Mutating a minibinder against a Fis family transcriptional regulator

The target is a Fis family transcriptional regulator from Burkholderiaceae, possibly just one domain of the protein.

Target sequence: MPGKSRTRKHTPPAMSPLLRALTFSRAAHEPITQAMLLQCYTGLDAFRRGRGSRELFTTLERQLLIAEELCRLGYHPDDIADVQEAHAAMMHIDAAEKETGVWVMGDADYAWVCVAFKLFGRQLSVASLEGIAKAEARMVEGLLSAKRRIASAEVAT

The site is almost entirely helical. It mixes nonpolar target residues (F57, L65, M91, M139, V140, L143, L144) with charged ones (R54, E55, R62, D94, E136, K147, R149). The binder has 81 residues and three helices.

Starting design: DDFYDFFFENMSEDSIDELIEDVKNSLRGYPEVIEEMIEAIAEAFEGSDGDDDDIDEVIKELEELEEVLDSLIKLLELLDD

Folding the sequences together gives this model.
Amino acid sequence: MPGKSRTRKHTPPAMSPLLRALTFSRAAHEPITQAMLLQCYTGLDAFRRGRGSRELFTTLERQLLIAEELCRLGYHPDDIADVQEAHAAMMHIDAAEKETGVWVMGDADYAWVCVAFKLFGRQLSVASLEGIAKAEARMVEGLLSAKRRIASAEVAT
Amino acid sequence: DDFYDFFFENMSEDSIDELIEDVKNSLRGYPEVIEEMIEAIAEAFEGSDGDDDDIDEVIKELEELEEVLDSLIKLLELLDD
Repeated sequence: MPGKSRTRKHTPPAMSPLLRALTFSRAAHEPITQAMLLQCYTGLDAFRRGRGSRELFTTLERQLLIAEELCRLGYHPDDIADVQEAHAAMMHIDAAEKETGVWVMGDADYAWVCVAFKLFGRQLSVASLEGIAKAEARMVEGLLSAKRRIASAEVAT
Repeated sequence: DDFYDFFFENMSEDSIDELIEDVKNSLRGYPEVIEEMIEAIAEAFEGSDGDDDDIDEVIKELEELEEVLDSLIKLLELLDD
């Protein structure tokens, strides 16, 4: 039974147990979001310097997938098109590496990825740890479903 | 749904394989963080008078999220077989 108690305790000399729990959850959460943003900017800087790699590429793409799922969960949902433009930029970068063996992020691709990471920063400033974990879970479910469909199609042929 | 099919059609196999490994490594870290949060909440509650139902509800939600994440990790590992 969901408890809809309208009576909330207010204890001015001491924090309520619920407020203390939420405070600790927030404090544990903030280093994680700062690390995520640092990975984004470090990876972008590496690509600008011609030092991209598949490992950095996939780290950036994972963050963009999380940003898209955060949009779908209601965190700045009107900006999802900016994330989708960044995915297209990443697909362009991946295709160029497939043809040339070199990780190159051109100025236009860089600009779109930067727009998306600015949005991601805004999302992370307001998202709870639960919200971020849900976004990651939705990403995993999407990747799993697509991988199973492809595996089934390959067996059938 | 449709986006992930499009994603798989337009990204190289090597990048997809590396992405899935990166996702597995990232996901494996969440259950431990969630357990630490549950422990911190339980410790904070132990020394306080308050509405126990609210704290229990938050802990229950975190435990359910941890179970979902554990299940997804298992599914990712099975698909690599």

All structures and outcomes here are model predictions, with no experimental testing behind them. Each trial makes several mutations in the binder and is compared with the best design so far.

1. I20M, D22N and D54P. Binder I20 rests on target K147, D22 forms a salt bridge with target R62, and D54 has no lasting contact. Predicted affinity is about the same, so the starting design stays. M20 moves onto target L143, while N22 hydrogen bonds to target T58, T59 and R62. These neutral hydrogen bonds may make up for the lost salt bridge.

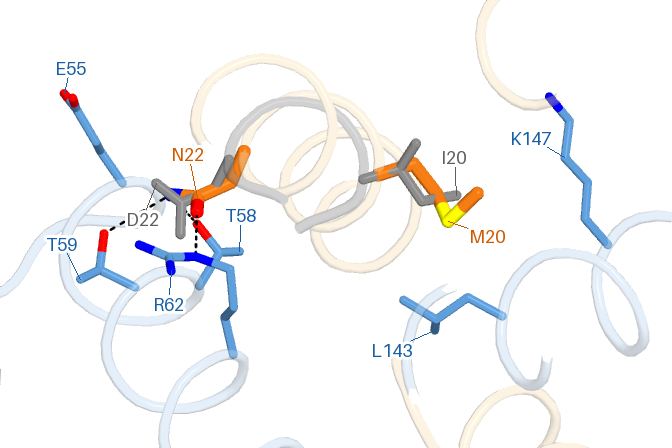
D22N and I20M near target T58, T59, R62, L143 and K147, with old side chains gray, new ones orange and target residues blue. Only one of the repeated predictions is pictured each time, with dashes for its possible hydrogen bonds; the text goes by what most predictions agree on, which may be fewer bonds.

2. D2L, I20M and L69Y. Binder D2 makes no regular contact, I20 touches target K147, and L69 lies on target A137. The calculation favors this set, which becomes the best design so far. The pose shifts, M20 meets target L143, and Y69 covers target A133 while hydrogen bonding to E136. Tyrosine offers both a ring for the alanine and a hydroxyl for the carboxylate. Since L2 stays off the target and I20M came with no gain in trial 1, L69Y is the likeliest contributor, though it is not isolated.

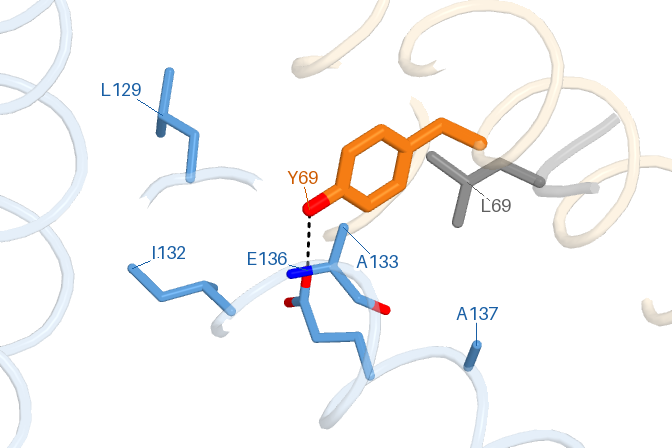
L69Y beside target A133, E136 and A137.

3. D5M, L19D and S48N. Binder D5 pairs with target R149, L19 packs against target T58 and R62, and S48 sits in a loop with no stable contact. Predicted affinity is much lower, and the model cannot place the binder reliably. I suspect L19D, since a carboxylate is costly to bury where a leucine fitted, but the R149 salt bridge is removed too.

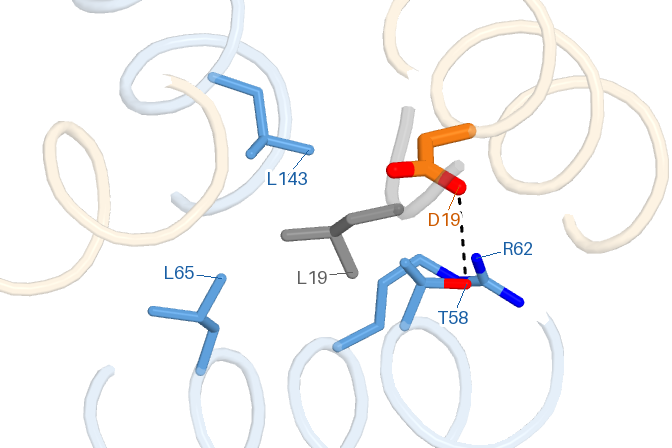
L19D with target T58, R62, L65 and L143.

4. D5N, S12T and V58I. Binder D5 has its salt bridge to target R149, loop residue S12 hydrogen bonds to target D94, and V58 is not a regular contact. The calculation shows no real preference, and nothing is kept. N5 hydrogen bonds to R149, and T12 retains the bonds to D94 while also touching target K98. Both mutations preserve a polar group for the same partner, which probably explains the tolerance.

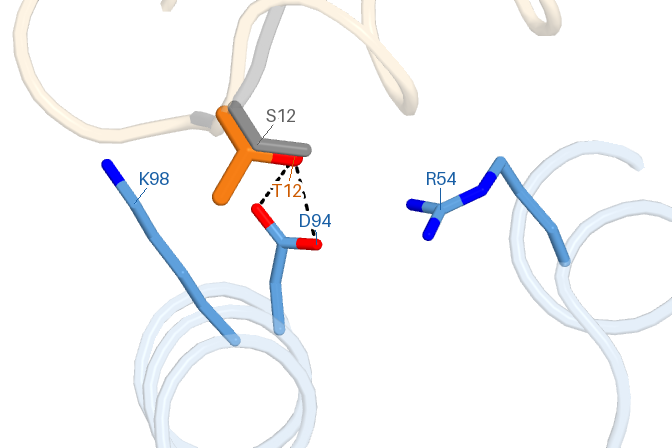
S12T near target R54, D94 and K98.

5. D5K, D14S and D22N. Binder D5 pairs with target R149, D14 leans on target R54, and D22 bonds to target T59 and R62. Predicted affinity barely moves, so the trial 2 design remains. K5 still lies against R149, S14 stays on R54, and N22 hydrogen bonds to T59 and R62. Even a charge reversal at position 5 is tolerated here, which suggests that its salt bridge matters little and strengthens the suspicion of L19D in trial 3.

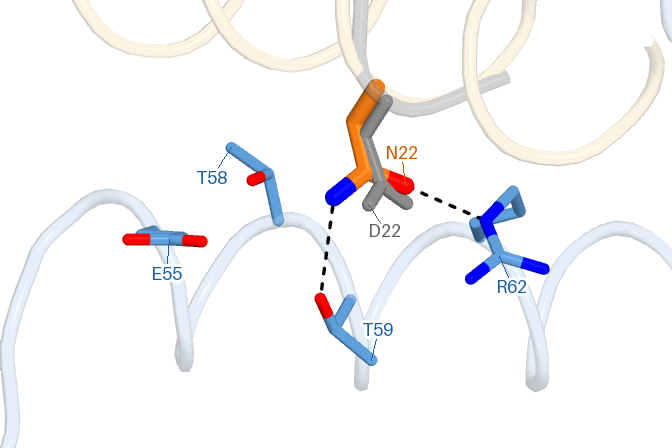
D22N among target E55, T58, T59 and R62.

6. F3L, F45H and L72F. Binder F3 contacts target L65, E68 and H87, F45 touches target P17, and L72 lies on target A137 and V140. The set is predicted to leave the complex about as stable, and is not adopted. In a shifted pose, L3 keeps the same partners, H45 meets target L18, and F72 moves to target A133 and E136. Position 3 apparently does not need an aromatic ring.

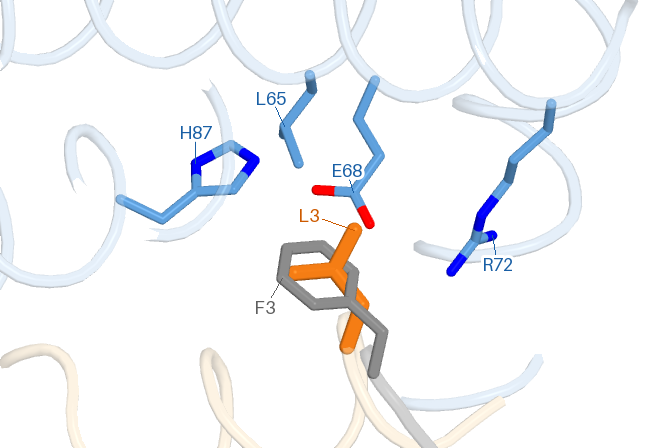
F3L with target L65, E68, R72 and H87.

7. F3Y, D22E and M37F. Binder F3 sits against target L65, E68 and H87, D22 bonds to target T59 and R62, and M37 grazes target A28 and L129. The calculation disfavors this combination. The pose moves and Y3 hardly reaches its partners. E22 hydrogen bonds to target T58 and T59 but loses R62, while F37 contacts target T23 and L129. The added hydroxyl at 3 or the longer side chain at 22 may spoil a close fit.

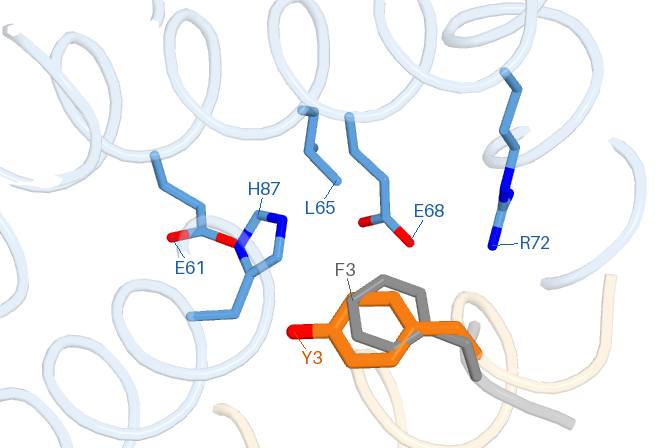
F3Y near target L65, E68 and H87.

8. D14Q, S26T and L27K. Binder D14, S26 and L27, all in helix 2, touch target R54, R62 and E136, respectively. These mutations are predicted to destabilize the complex severely. The binder shifts, Q14 only brushes target E55, and neither T26 nor K27 holds a contact. One might expect lysine to pair with E136, but it does not. Losing the nonpolar leucine is a plausible cause, as is crowding by the branched threonine.

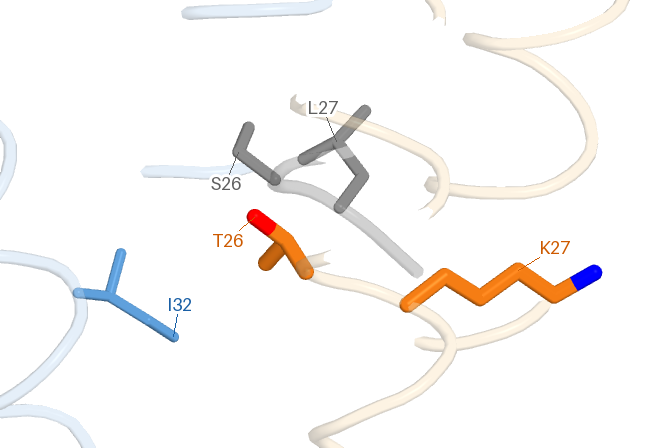
S26T and L27K near target I32, with the old binder laid onto the new pose.

9. S12Y, L19Q and L75Y. Binder S12 hydrogen bonds to target D94, L19 contacts target T58 and R62, and L75 touches target L144. Predicted affinity is far lower, and no trustworthy pose emerges. Glutamine is uncharged, so if position 19 is responsible, polarity alone may be enough to disrupt it. A bulky tyrosine replacing the small serine at 12 could also do harm.

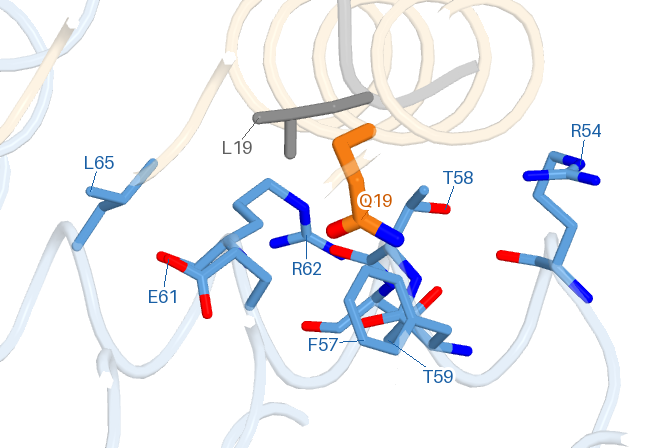
L19Q near target T58, E61 and R62, with the variant laid onto the earlier design's pose.

10. F6L, E18L and M20F. Binder F6 rests on target M91, and M20 on target L143. Binder E18 lies along target R54, E55 and T58, close to the like charge of E55. Predicted affinity is higher, and this becomes the best design so far. L18 keeps the same neighbors without the repulsion, F20 spans target L143 and K147, and L6 only skims M91. The broader nonpolar surface at 20 and the relief at 18 are both reasonable explanations, and this trial cannot separate them.

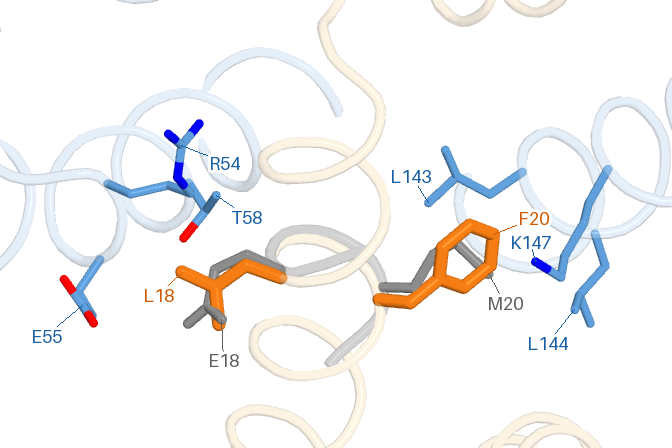
E18L and M20F with target R54, E55, T58, L143 and K147.

11. Y4G, S48L and L75K. Binder Y4 hydrogen bonds to target E69 and covers G142 and L143. Binder S48 has no persistent partner, and L75 now just grazes target L144. The set is predicted to destabilize the complex. G4 and L48 make no lasting contact, although K75 gains a salt bridge to target E141. That gain probably cannot offset losing the tyrosine, especially as glycine also tends to weaken a helix.

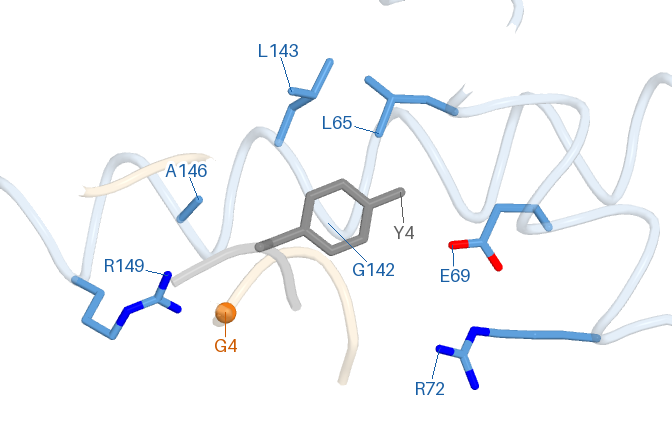
Y4G near target E69, G142 and L143.

12. F7L, D52T and L76Y. Binder F7 reaches target E61, M91 and L143, D52 is a loop residue without a regular contact, and L76 lies on target V140 and L144. Predicted affinity is lower. L7 touches target L65 and M91 but not E61 or L143, Y76 keeps the leucine's partners, and binder Y69 loses its hydrogen bond to target E136. Leucine may fill the space at 7 less well, or tyrosine may be too large at 76.

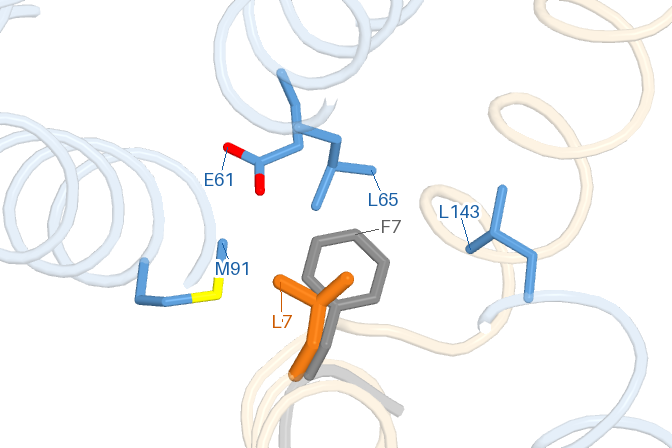
F7L among target E61, L65, M91 and L143.

13. M11L, L18D and L65V. Binder M11 contacts target F57, M91 and D94, L18 lies along target R54, E55 and T58, and binder L65 touches target L129. The calculation neither favors nor disfavors the set, so the trial 10 design stays. L11 keeps the methionine's partners, D18 touches only R54, and V65 contacts target L129 and E130. An acid returns to position 18 at no evident net cost, which hints that F20 mattered more than L18 in trial 10.

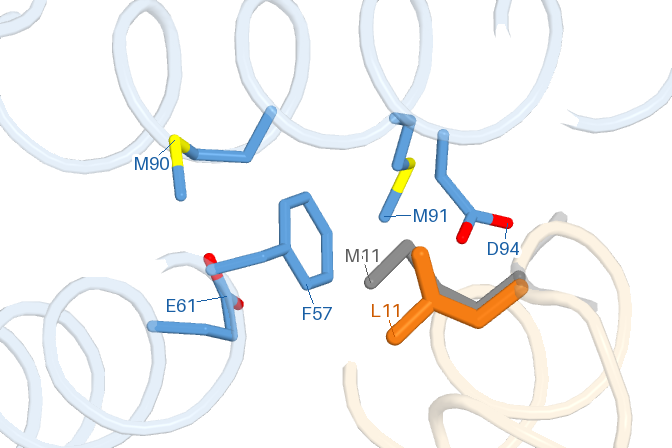
M11L beside target F57, M91 and D94.

14. D1N, D22F and D54S. Binder D1 forms a salt bridge with target R72, D22 bonds to target T59 and R62, and D54 has no fixed partner. This combination is strongly disfavored by the calculation. The backbone of N1 hydrogen bonds to target R149, and F22 lies on target E55, T58 and T59. Both salt bridges are gone, and binder V23 loses target R62 and M139. Unlike asparagine, phenylalanine cannot replace the hydrogen bonds at 22, which likely explains part of the drop.

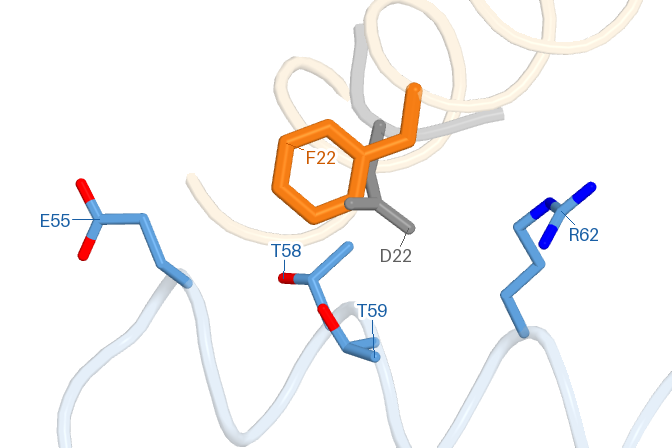
D22F near target E55, T58, T59 and R62.

15. Y4S, F8L and S15M. Binder Y4 contacts target E69, G142 and L143, and F8 spreads over target L143, A146, K147 and I150. Binder S15 hydrogen bonds to target R54 and D94. Predicted affinity is much lower. In an altered pose, S4 bonds to target E68, L8 retains only L143 and A146, and M15 touches R54, F57 and T58 on the target without hydrogen bonding. Shrinking both aromatics and removing the serine's hydroxyl probably add up.

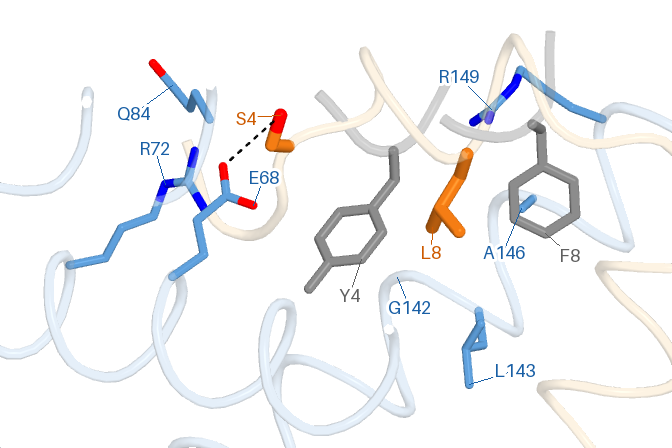
Y4S and F8L near target E68, G142, L143 and A146, with the old binder laid onto the new pose.

16. D22F, L27D and L75R. Binder D22 bonds to target T59 and R62, L27 rests on target E136, and L75 lightly touches target L144. The calculation disfavors the result. The pose shifts, F22 again misses R62, and D27 has no stable contact, perhaps because E136 repels it. R75 pairs with target E141 but also sits near the like charge of R148. Why the loss is smaller than in trial 14 is not clear from the contacts.

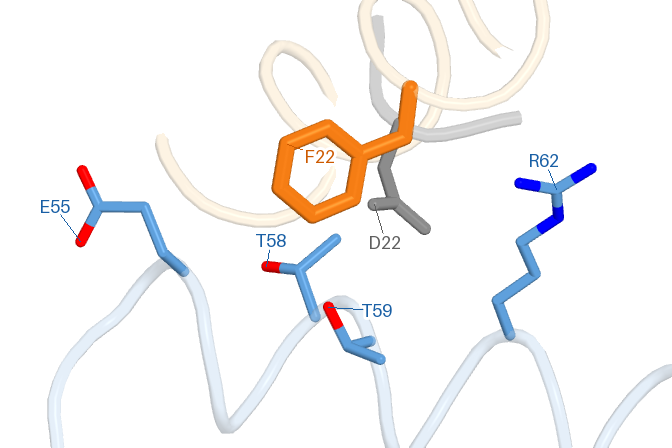
D22F with target E55, T58, T59 and R62.

17. F3V, V23D and S26Y. Binder F3 contacts target L65, E68 and H87, V23 packs against target R62 and M139, and S26 hydrogen bonds to R62. The mutations are predicted to destabilize the complex greatly. As the binder shifts, V3 loses target L65, D23 forms a salt bridge with R62, and Y26 hydrogen bonds to target Q39. Binder D22 loses target T58 and T59. Placing a charge against M139 and a large ring at 26 may cost more than the new bonds return.

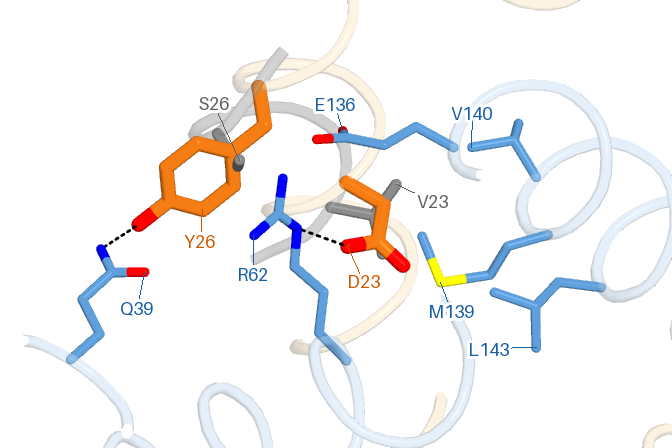
V23D and S26Y near target Q39, R62 and M139.

18. D1E, L19K and L27E. Binder D1 pairs with target R72, L19 lies against target T58 and R62, and L27 touches target E136. Predicted affinity is far lower, with no dependable placement of the binder. K19 would put a positive charge by R62, and E27 a negative one by E136. Acidic, neutral polar and basic replacements of L19 have all come with loss of the pose, so the common problem is probably removing its nonpolar side chain.

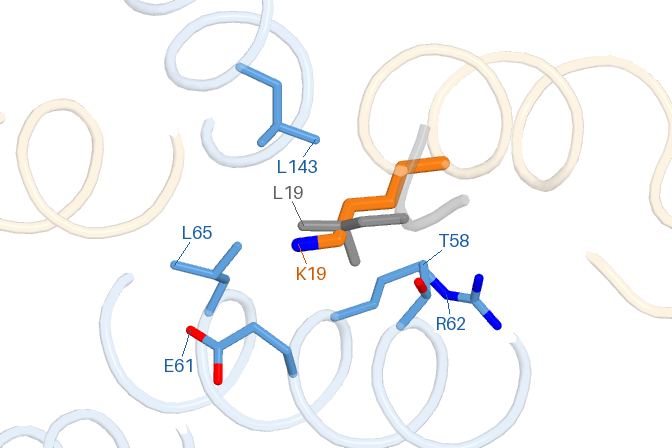
L19K near target T58, E61 and R62.

The best design overall comes from trial 10 and carries D2L, F6L, E18L, I20F and L69Y relative to the start. Its predicted affinity is much higher than that of the starting design, and its interface is modelled with confidence.

Final design: DLFYDLFFENMSEDSIDLLFEDVKNSLRGYPEVIEEMIEAIAEAFEGSDGDDDDIDEVIKELEELEEVYDSLIKLLELLDD

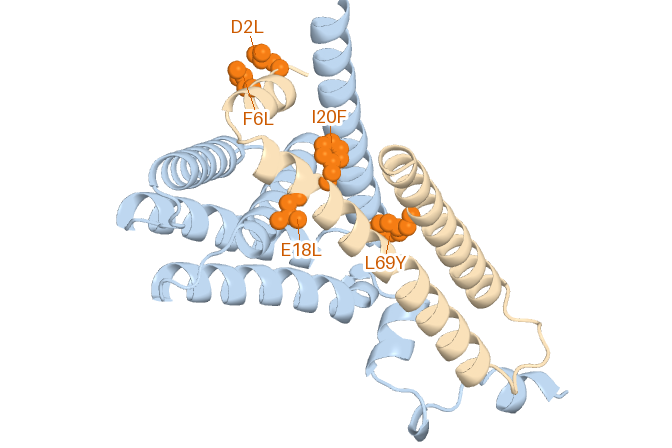
The whole final complex, with the target pale blue, the binder pale orange and side chains that differ from the start as orange spheres.

So what does this target want? No mutation is tried alone, so the preferences at single positions are inferences. The predictions favor large nonpolar side chains around target L143, supplied by binder Y4, F7, F8 and F20. They also favor leucine at binder 19 against target T58 and R62, nonpolar residues at 23 and 27, and tyrosine at 69 for target A133 and E136. Binder L72, L76 and L79 extend the nonpolar contact over target V140 and L144. Phenylalanine or leucine suits position 3, and methionine or leucine suits 11.

For the polar contacts, the predictions favor short side chains: aspartate or asparagine at binder 22 for target T59 and R62, serine or threonine at 12 for target D94, and serine at 15 and 26. Binder positions 5 and 18 look forgiving. Going by the calculation, avoid polar residues at 19, charges at 23 or 27, bulky rings at 22 or 26, and trimming the aromatics at 4, 7 and 8, even when a new salt bridge appears elsewhere.